How can an antibody grip an exposed β-sheet and both ends of a protein chain at once? This site on photoactive yellow protein from Hyphomicrobiales mixes nonpolar side chains with charges and backbone groups, which need new partners when binding displaces their water.

Target: MNTVDFHDSDLARTIEQLAPEQIDALPFGVIKLDGNGIVTVFNRTEAIESGYKSRPALGLDFFLQVAPCMGQPEFRGRIEQARQLGRVDIELGWVGDFSDINRSLQVRIQSASDGSLWIFNLRDHA

Starting antibody Fv: VH: QVQLQESGPGLVAPSQSLSITCTVSGFSLTDYTVNWVRQPPGKGLEWLGMIYGDVVLSYNSALKSRLSISKDNSKSQVFLKMNSLHTDDTARYYCARSRRFALLYWGQGTTVTVSS VL: DIVLTQSPASLSASVGETVTITCRASGNVDKMFAWYQQKQGKSPQLLVYYASRLADGVPSRFSGSGSGTQYSLKINSLQPDDFGSYYCQHYLFPYTFGGGTKLEIK

Here is the predicted structure of the unmutated complex.
Amino acid sequence: MNTVDFHDSDLARTIEQLAPEQIDALPFGVIKLDGNGIVTVFNRTEAIESGYKSRPALGLDFFLQVAPCMGQPEFRGRIEQARQLGRVDIELGWVGDFSDINRSLQVRIQSASDGSLWIFNLRDHA
Amino acid sequence: QVQLQESGPGLVAPSQSLSITCTVSGFSLTDYTVNWVRQPPGKGLEWLGMIYGDVVLSYNSALKSRLSISKDNSKSQVFLKMNSLHTDDTARYYCARSRRFALLYWGQGTTVTVSS
Amino acid sequence: DIVLTQSPASLSASVGETVTITCRASGNVDKMFAWYQQKQGKSPQLLVYYASRLADGVPSRFSGSGSGTQYSLKINSLQPDDFGSYYCQHYLFPYTFGGGTKLEIK
Repeated sequence: MNTVDFHDSDLARTIEQLAPEQIDALPFGVIKLDGNGIVTVFNRTEAIESGYKSRPALGLDFFLQVAPCMGQPEFRGRIEQARQLGRVDIELGWVGDFSDINRSLQVRIQSASDGSLWIFNLRDHA
Repeated sequence: QVQLQESGPGLVAPSQSLSITCTVSGFSLTDYTVNWVRQPPGKGLEWLGMIYGDVVLSYNSALKSRLSISKDNSKSQVFLKMNSLHTDDTARYYCARSRRFALLYWGQGTTVTVSS
Repeated sequence: DIVLTQSPASLSASVGETVTITCRASGNVDKMFAWYQQKQGKSPQLLVYYASRLADGVPSRFSGSGSGTQYSLKINSLQPDDFGSYYCQHYLFPYTFGGGTKLEIK
């Protein structure tokens, strides 16, 4: 597997070239949401590092059922603002995680090629 | 005890390549991000890039085409390579381990002079 | 990339004075912001992270503040050991540092 630059201008395309097993092995969290905010991808790293563990994520509403700390108007508003400008391509810092409301994340959010939304979560060890 | 130590060539000619090694102890490279920072003489700090896990990198945008960061987990070493050196690349080079993304543990740094 | 404009570039002050160093970011850095102290000939040392949290062992006379694009480091009751250089840094990738502030004894 080639190296992945978390700051690559087209990280979403890089991720889209990977097999599901390769996505699961990435050292950062990977989430894909459809147009209604329903989870269609939720990699192993996201499950472990967020503390979500083995709970079901696929098919659930991400902002209501999986990560309500990111369902706040501040987070969702930044996505909607970017969407109104066309394609979503945001980098942001965020505090709050499923099992640790004080966890700091570096987040990338990019439009998928099929019109869905990718969310990438990088965590540093405490 | 967390420790980082840089070692490099000291003097390098322009247009050549620079290789610096960061040897770490007291933590596992598989679990932590290591960053590279340089400081030209009498000047400020400049972040060069970082490596996390085996595949995740981030680089200073202005230097990206000339930089390569890699590691060897079994030797507890992180490597910085910079191609096409200029005299402006003369600096003290540091490696640092982050905690919650801030650069908490620093090596002593190693000075590299790029001169004819 | 986000550019940090740190001011002042140099500052003279006496022991016992209070000083403030400021840093303006060209875009919102979400409090992903740190301050470092560097004494002559030494490696930098982390003072503040997440805008206002003191690193372990840093005296309480140091304080950080700010959000969005505006950040400050305040040093109350300057001690002889506080003279040196100070750097702000954001850590919302790619990382950048401010230009530094040299704090000298008056």

All structures and outcomes here are computed predictions, not laboratory measurements. H: and L: mark the antibody's heavy and light chains, unprefixed residues are the target's, and numbering is sequential along each chain. Each design is compared with its parent, the best design so far.

Problem: H:Phe101, in CDR-H3, nestles against Ser104–Gln106 and Leu122–Asp124. Does H:Phe101Tyr weaken binding?

Solution: Yes, predicted binding falls sharply. No reliable complex emerges, perhaps because the added hydroxyl lacks room or a partner.

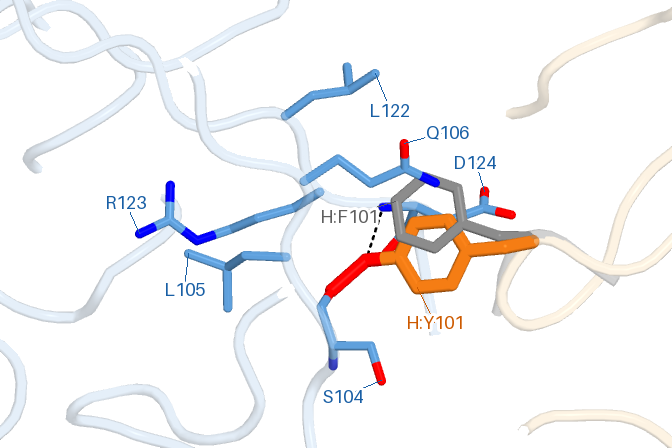
H:Phe101Tyr beside Ser104–Gln106 and Leu122–Asp124, with the old side chain gray, the new one orange and target residues blue. These views use one predicted model apiece and draw its polar contacts as dashes; the discussion ignores those that don't recur across predictions.

Problem: H:Leu57, in CDR-H2, touches Thr3 and pairs its backbone with those of Val4 and Phe6. What is the binding consequence of H:Leu57Val?

Solution: Improvement is predicted, and this becomes the parent. Valine keeps the pairing and touches Asp5 instead of Thr3, while H:Val55 reaches Met1. Its β-branching probably favors the extended backbone that pairing requires.

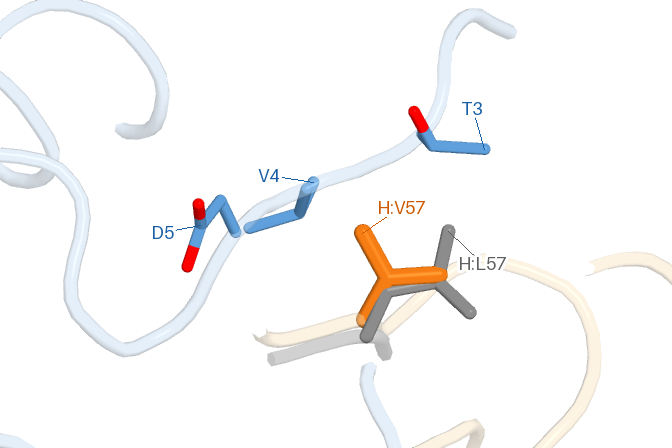
H:Leu57Val with Thr3, Val4 and Asp5.

Problem: H:Arg100 hydrogen-bonds through its backbone to Asp124, and L:Met32, in CDR-L1, covers Gly93, Trp94 and Ser104. What does H:Arg100Pro/L:Met32Leu do to affinity?

Solution: It greatly reduces predicted affinity, leaving the binding mode uncertain. Proline cannot donate a backbone hydrogen bond, but either mutation could be responsible.

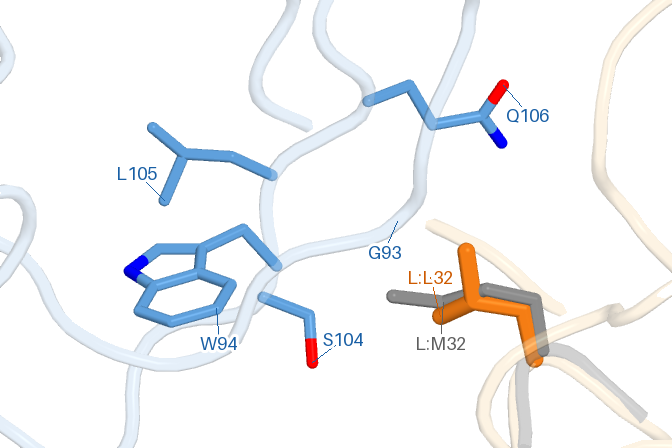
L:Met32Leu overlaid on the parent's pose, near Gly93, Trp94 and Ser104.

Problem: L:Pro94, in CDR-L3, rests against His7. Does L:Pro94Arg weaken binding?

Solution: No, it strengthens modelled binding and is carried forward. Arginine still touches His7. Neighboring L:Phe93 gains packing against Glu91 and Val107 but loses Leu122 and its backbone hydrogen bonds to His7 and Glu91. Removing proline's constraint may let the loop resettle.

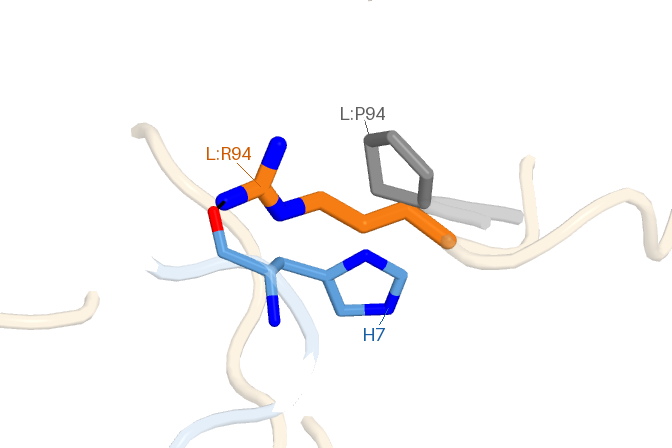
L:Pro94Arg beside His7.

Problem: H:Phe101 lies against Gln106, Leu122 and nearby residues, while L:Phe93 spans Phe6, His7, Glu91 and Gln106–Arg108. Which word describes binding after H:Phe101Ser/L:Phe93Leu?

Solution: Decline, predicted to be steep. No dependable arrangement is found, plausibly because both central rings are gone.

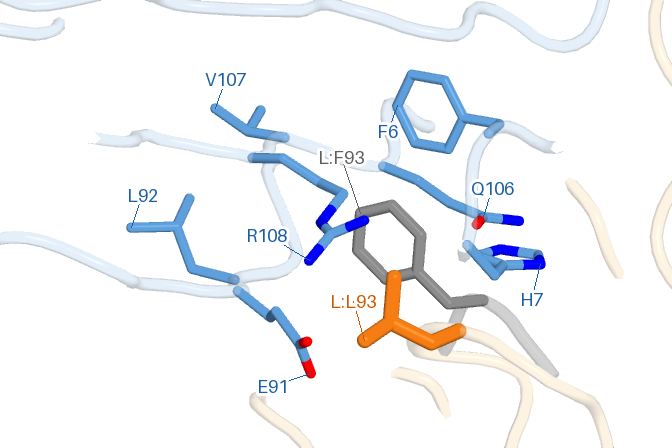
L:Phe93Leu among Phe6, His7, Glu91 and Gln106–Arg108.

Problem: L:Leu92 meets the target's own Leu92, and adjacent L:Phe93 bridges the N-terminal segment and the sheet. What does L:Leu92Asp/L:Phe93Leu do to affinity?

Solution: Computed affinity drops greatly, and the antibody cannot be placed with confidence. Aspartate might repel Glu91, though its effect is not isolated.

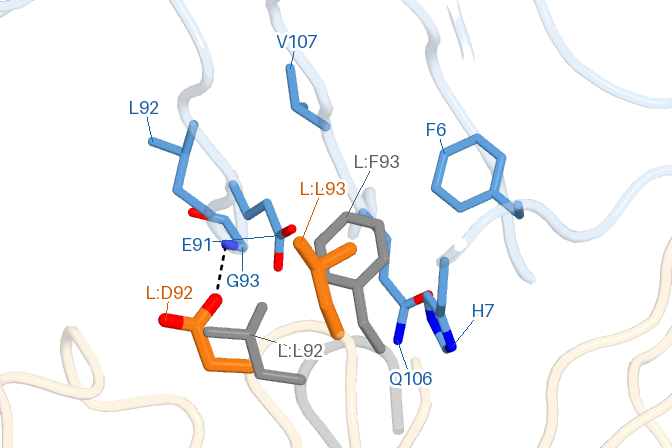
L:Leu92Asp/L:Phe93Leu near His7, Glu91, Leu92 and Gln106.

Problem: L:Asp30, in CDR-L1, forms a salt bridge with Arg78 and hydrogen-bonds to Gly93's backbone, while L:Phe93's contacts include Gln106 and Val107. Does L:Asp30Arg/L:Phe93Leu weaken binding?

Solution: Yes, in the prediction it does. Arginine trades Gly93 for Leu92 and approaches the similarly charged Arg78. Leucine keeps a backbone bond to Gln106 but stops packing against it and Val107. Repulsion and lost packing may both contribute.

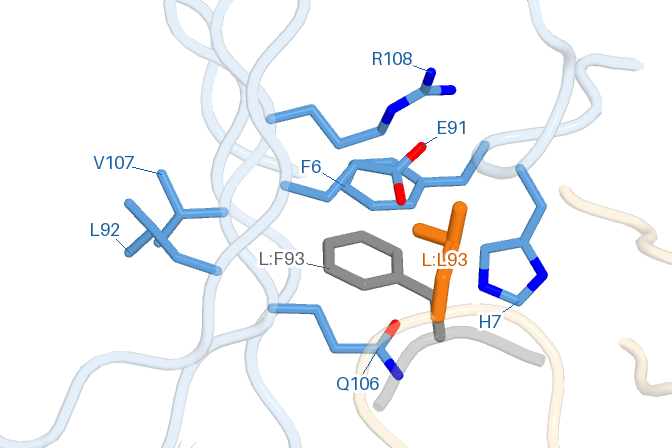
L:Phe93Leu with Phe6, His7, Glu91 and Gln106–Arg108.

Problem: H:Tyr32, in CDR-H1, leans on His125, and L:Asp30 engages Arg78 and Gly93. Sum up the effect of H:Tyr32Trp/L:Asp30Thr.

Solution: Decline, and a large one as modelled. Tryptophan retains His125, while threonine keeps the Gly93 hydrogen bond and touches Leu92 but loses the salt bridge. Either lost charge or added bulk could be costly.

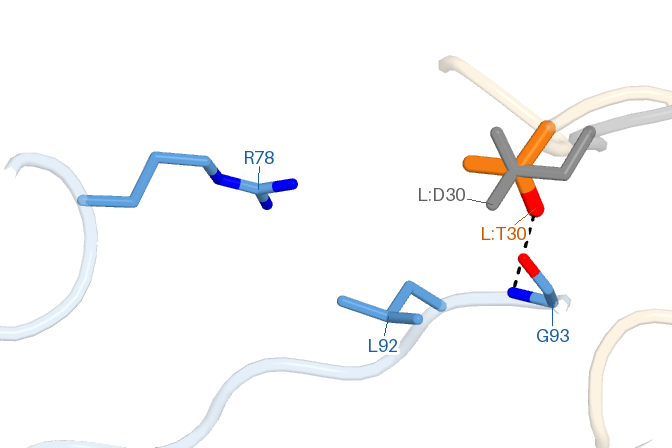
L:Asp30Thr with Arg78, Leu92 and Gly93.

Problem: H:Val56, in CDR-H2, sits on Pro27 and Phe28. What does H:Val56Pro do to affinity?

Solution: It reduces expected affinity. Proline touches Thr3 instead, H:Val55 loses its backbone pairing with Val4, and L:Arg94 loses its packing against His7. Proline probably distorts the paired stretch.

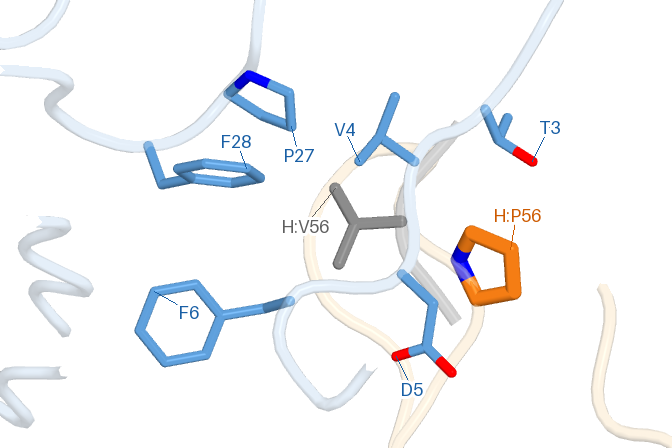
H:Val56Pro with Thr3–Phe6, Pro27 and Phe28.

Problem: In the parent, L:Met32 touches Gly93 and L:Leu92 touches Leu92. Does L:Met32Phe/L:Leu92Lys weaken binding?

Solution: No, predicted binding strengthens, and the pair is carried forward. Phenylalanine covers Gly93, Trp94, Ser104 and Leu105, while lysine keeps Leu92 and hydrogen-bonds to Glu91's backbone. Elsewhere, H:Lys64 gains a salt bridge with Asp8 and L:Asp30 loses its bridge with Arg78. A flat ring may suit the space above glycine, but neither mutation can take sole credit.

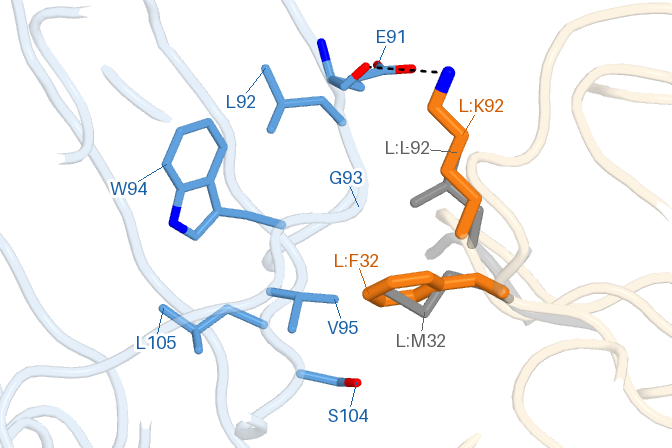
L:Met32Phe/L:Leu92Lys against Glu91–Val95, Ser104 and Leu105.

Problem: H:Tyr52, in CDR-H2, contacts Pro27 and Leu122, and H:Phe101 contacts Ser104–Gln106 and Leu122–Asp124. What verdict fits H:Tyr52Leu/H:Phe101Trp?

Solution: Decline, computed to be severe. Leucine loses Pro27, and tryptophan loses Leu105 while hydrogen-bonding to Ser104's backbone. H:Arg99 and H:Arg100 lose hydrogen bonds to the target's C-terminal end, suggesting that CDR-H3 shifts.

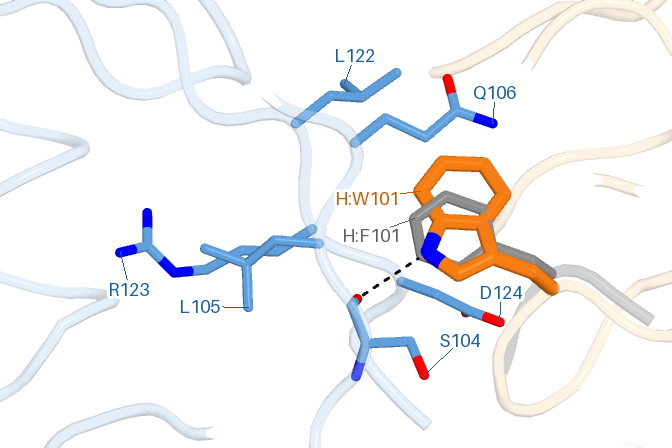
H:Phe101Trp beside Ser104–Gln106 and Leu122–Asp124.

Problem: With H:Phe101 on that same patch, what does H:Phe101Trp alone do to affinity?

Solution: It lowers predicted affinity. Tryptophan again exchanges Leu105 for a hydrogen bond to Ser104, and H:Arg100 leaves Ala126. The ring seems too large, and the milder loss suggests that H:Tyr52Leu added harm in the previous design.

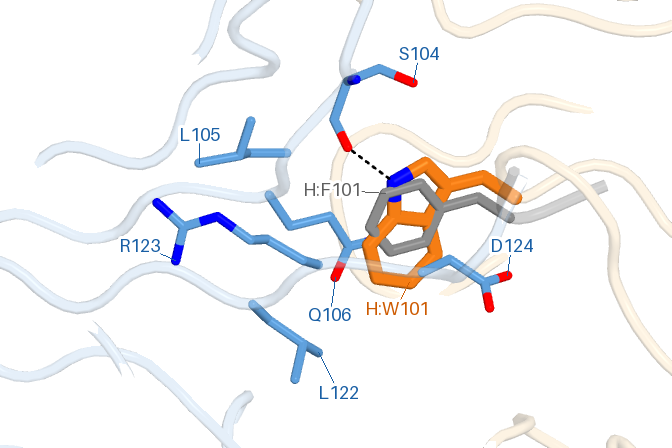
H:Phe101Trp alone, with Ser104–Gln106 and Leu122–Asp124.

Problem: L:Tyr91, in CDR-L3, hydrogen-bonds to Gln106 through its backbone. Does L:Tyr91Leu weaken binding?

Solution: Yes, drastically in the prediction, which yields no trustworthy complex. A backbone contact does not explain this, though the ring may brace the antibody's loops.

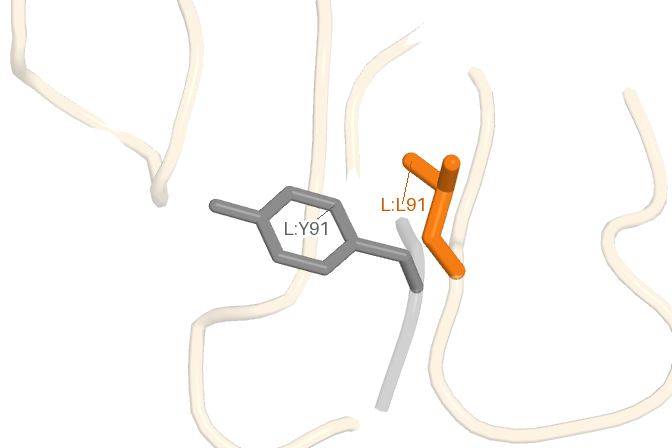
L:Tyr91Leu, with no target residue close enough to draw.

Problem: L:Lys92 touches Leu92 and bonds to Glu91's backbone. Describe the consequence of L:Lys92Phe.

Solution: Decline is predicted. Phenylalanine lies against both residues but cannot make that hydrogen bond. Farther away, H:Ser58 releases His7 and H:Lys64 releases Asp8. Extra packing apparently fails to repay the polar losses.

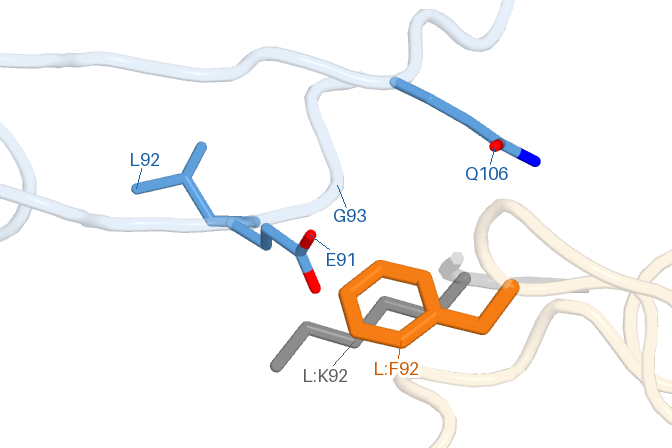
L:Lys92Phe with Glu91–Gly93 and Gln106.

Problem: L:Asp30 hydrogen-bonds to Gly93, while L:Tyr95, in CDR-L3, only grazes Gln106. What does L:Asp30Asn/L:Tyr95Lys do to affinity?

Solution: It reduces modelled affinity greatly. Neither new residue keeps a consistent hold on the target, and L:Phe32 loses Ser104 and Leu105. Either mutation may unsettle the light-chain loops.

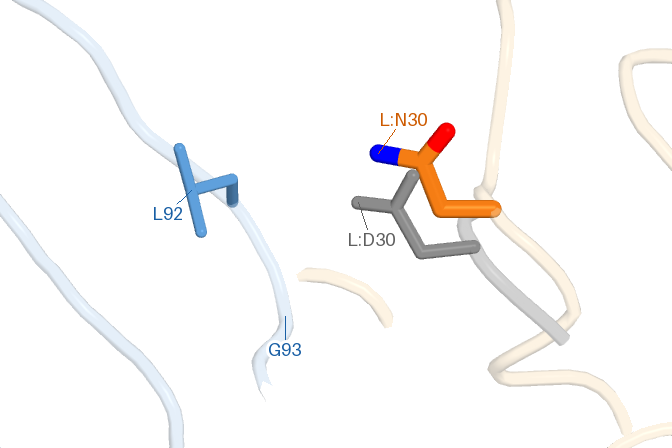
L:Asp30Asn near Leu92 and Gly93.

The best design overall is H:Leu57Val/L:Met32Phe/L:Leu92Lys/L:Pro94Arg. Its interface is confidently modelled, and it is predicted to bind far better than the starting antibody.

Final sequence: VH: QVQLQESGPGLVAPSQSLSITCTVSGFSLTDYTVNWVRQPPGKGLEWLGMIYGDVVVSYNSALKSRLSISKDNSKSQVFLKMNSLHTDDTARYYCARSRRFALLYWGQGTTVTVSS VL: DIVLTQSPASLSASVGETVTITCRASGNVDKFFAWYQQKQGKSPQLLVYYASRLADGVPSRFSGSGSGTQYSLKINSLQPDDFGSYYCQHYKFRYTFGGGTKLEIK

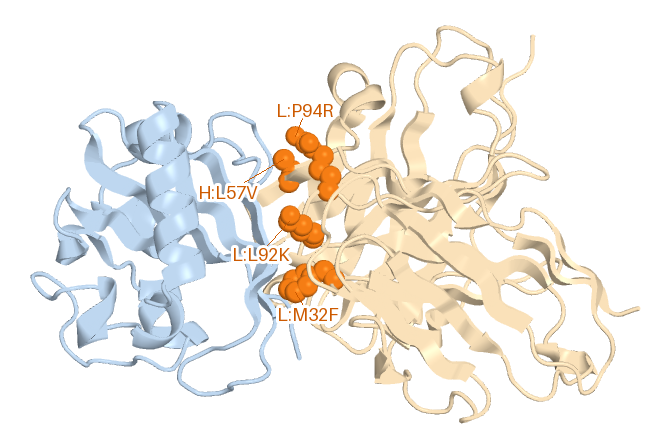
The final complex, with the target pale blue, the antibody pale orange and mutated side chains as orange spheres.

The predictions favor an aromatic center on the sheet. H:101 prefers phenylalanine to tyrosine or tryptophan, and L:91 prefers tyrosine to leucine. L:Phe93 and H:Tyr52 also look worth keeping, although they change only alongside other mutations. At the target's N-terminal end, the favored grip is backbone pairing by CDR-H2, with valine at H:56 and H:57.

Along Glu91–Trp94, the predictions favor a flat ring at L:32 together with a long hydrogen-bond donor at L:92, with L:Asp30 retained beside Gly93. Next to His7, arginine is preferred to proline at L:94. They argue against proline in the paired stretch of CDR-H2, phenylalanine replacing L:Lys92 and, less certainly, like charges near Arg78 or Glu91.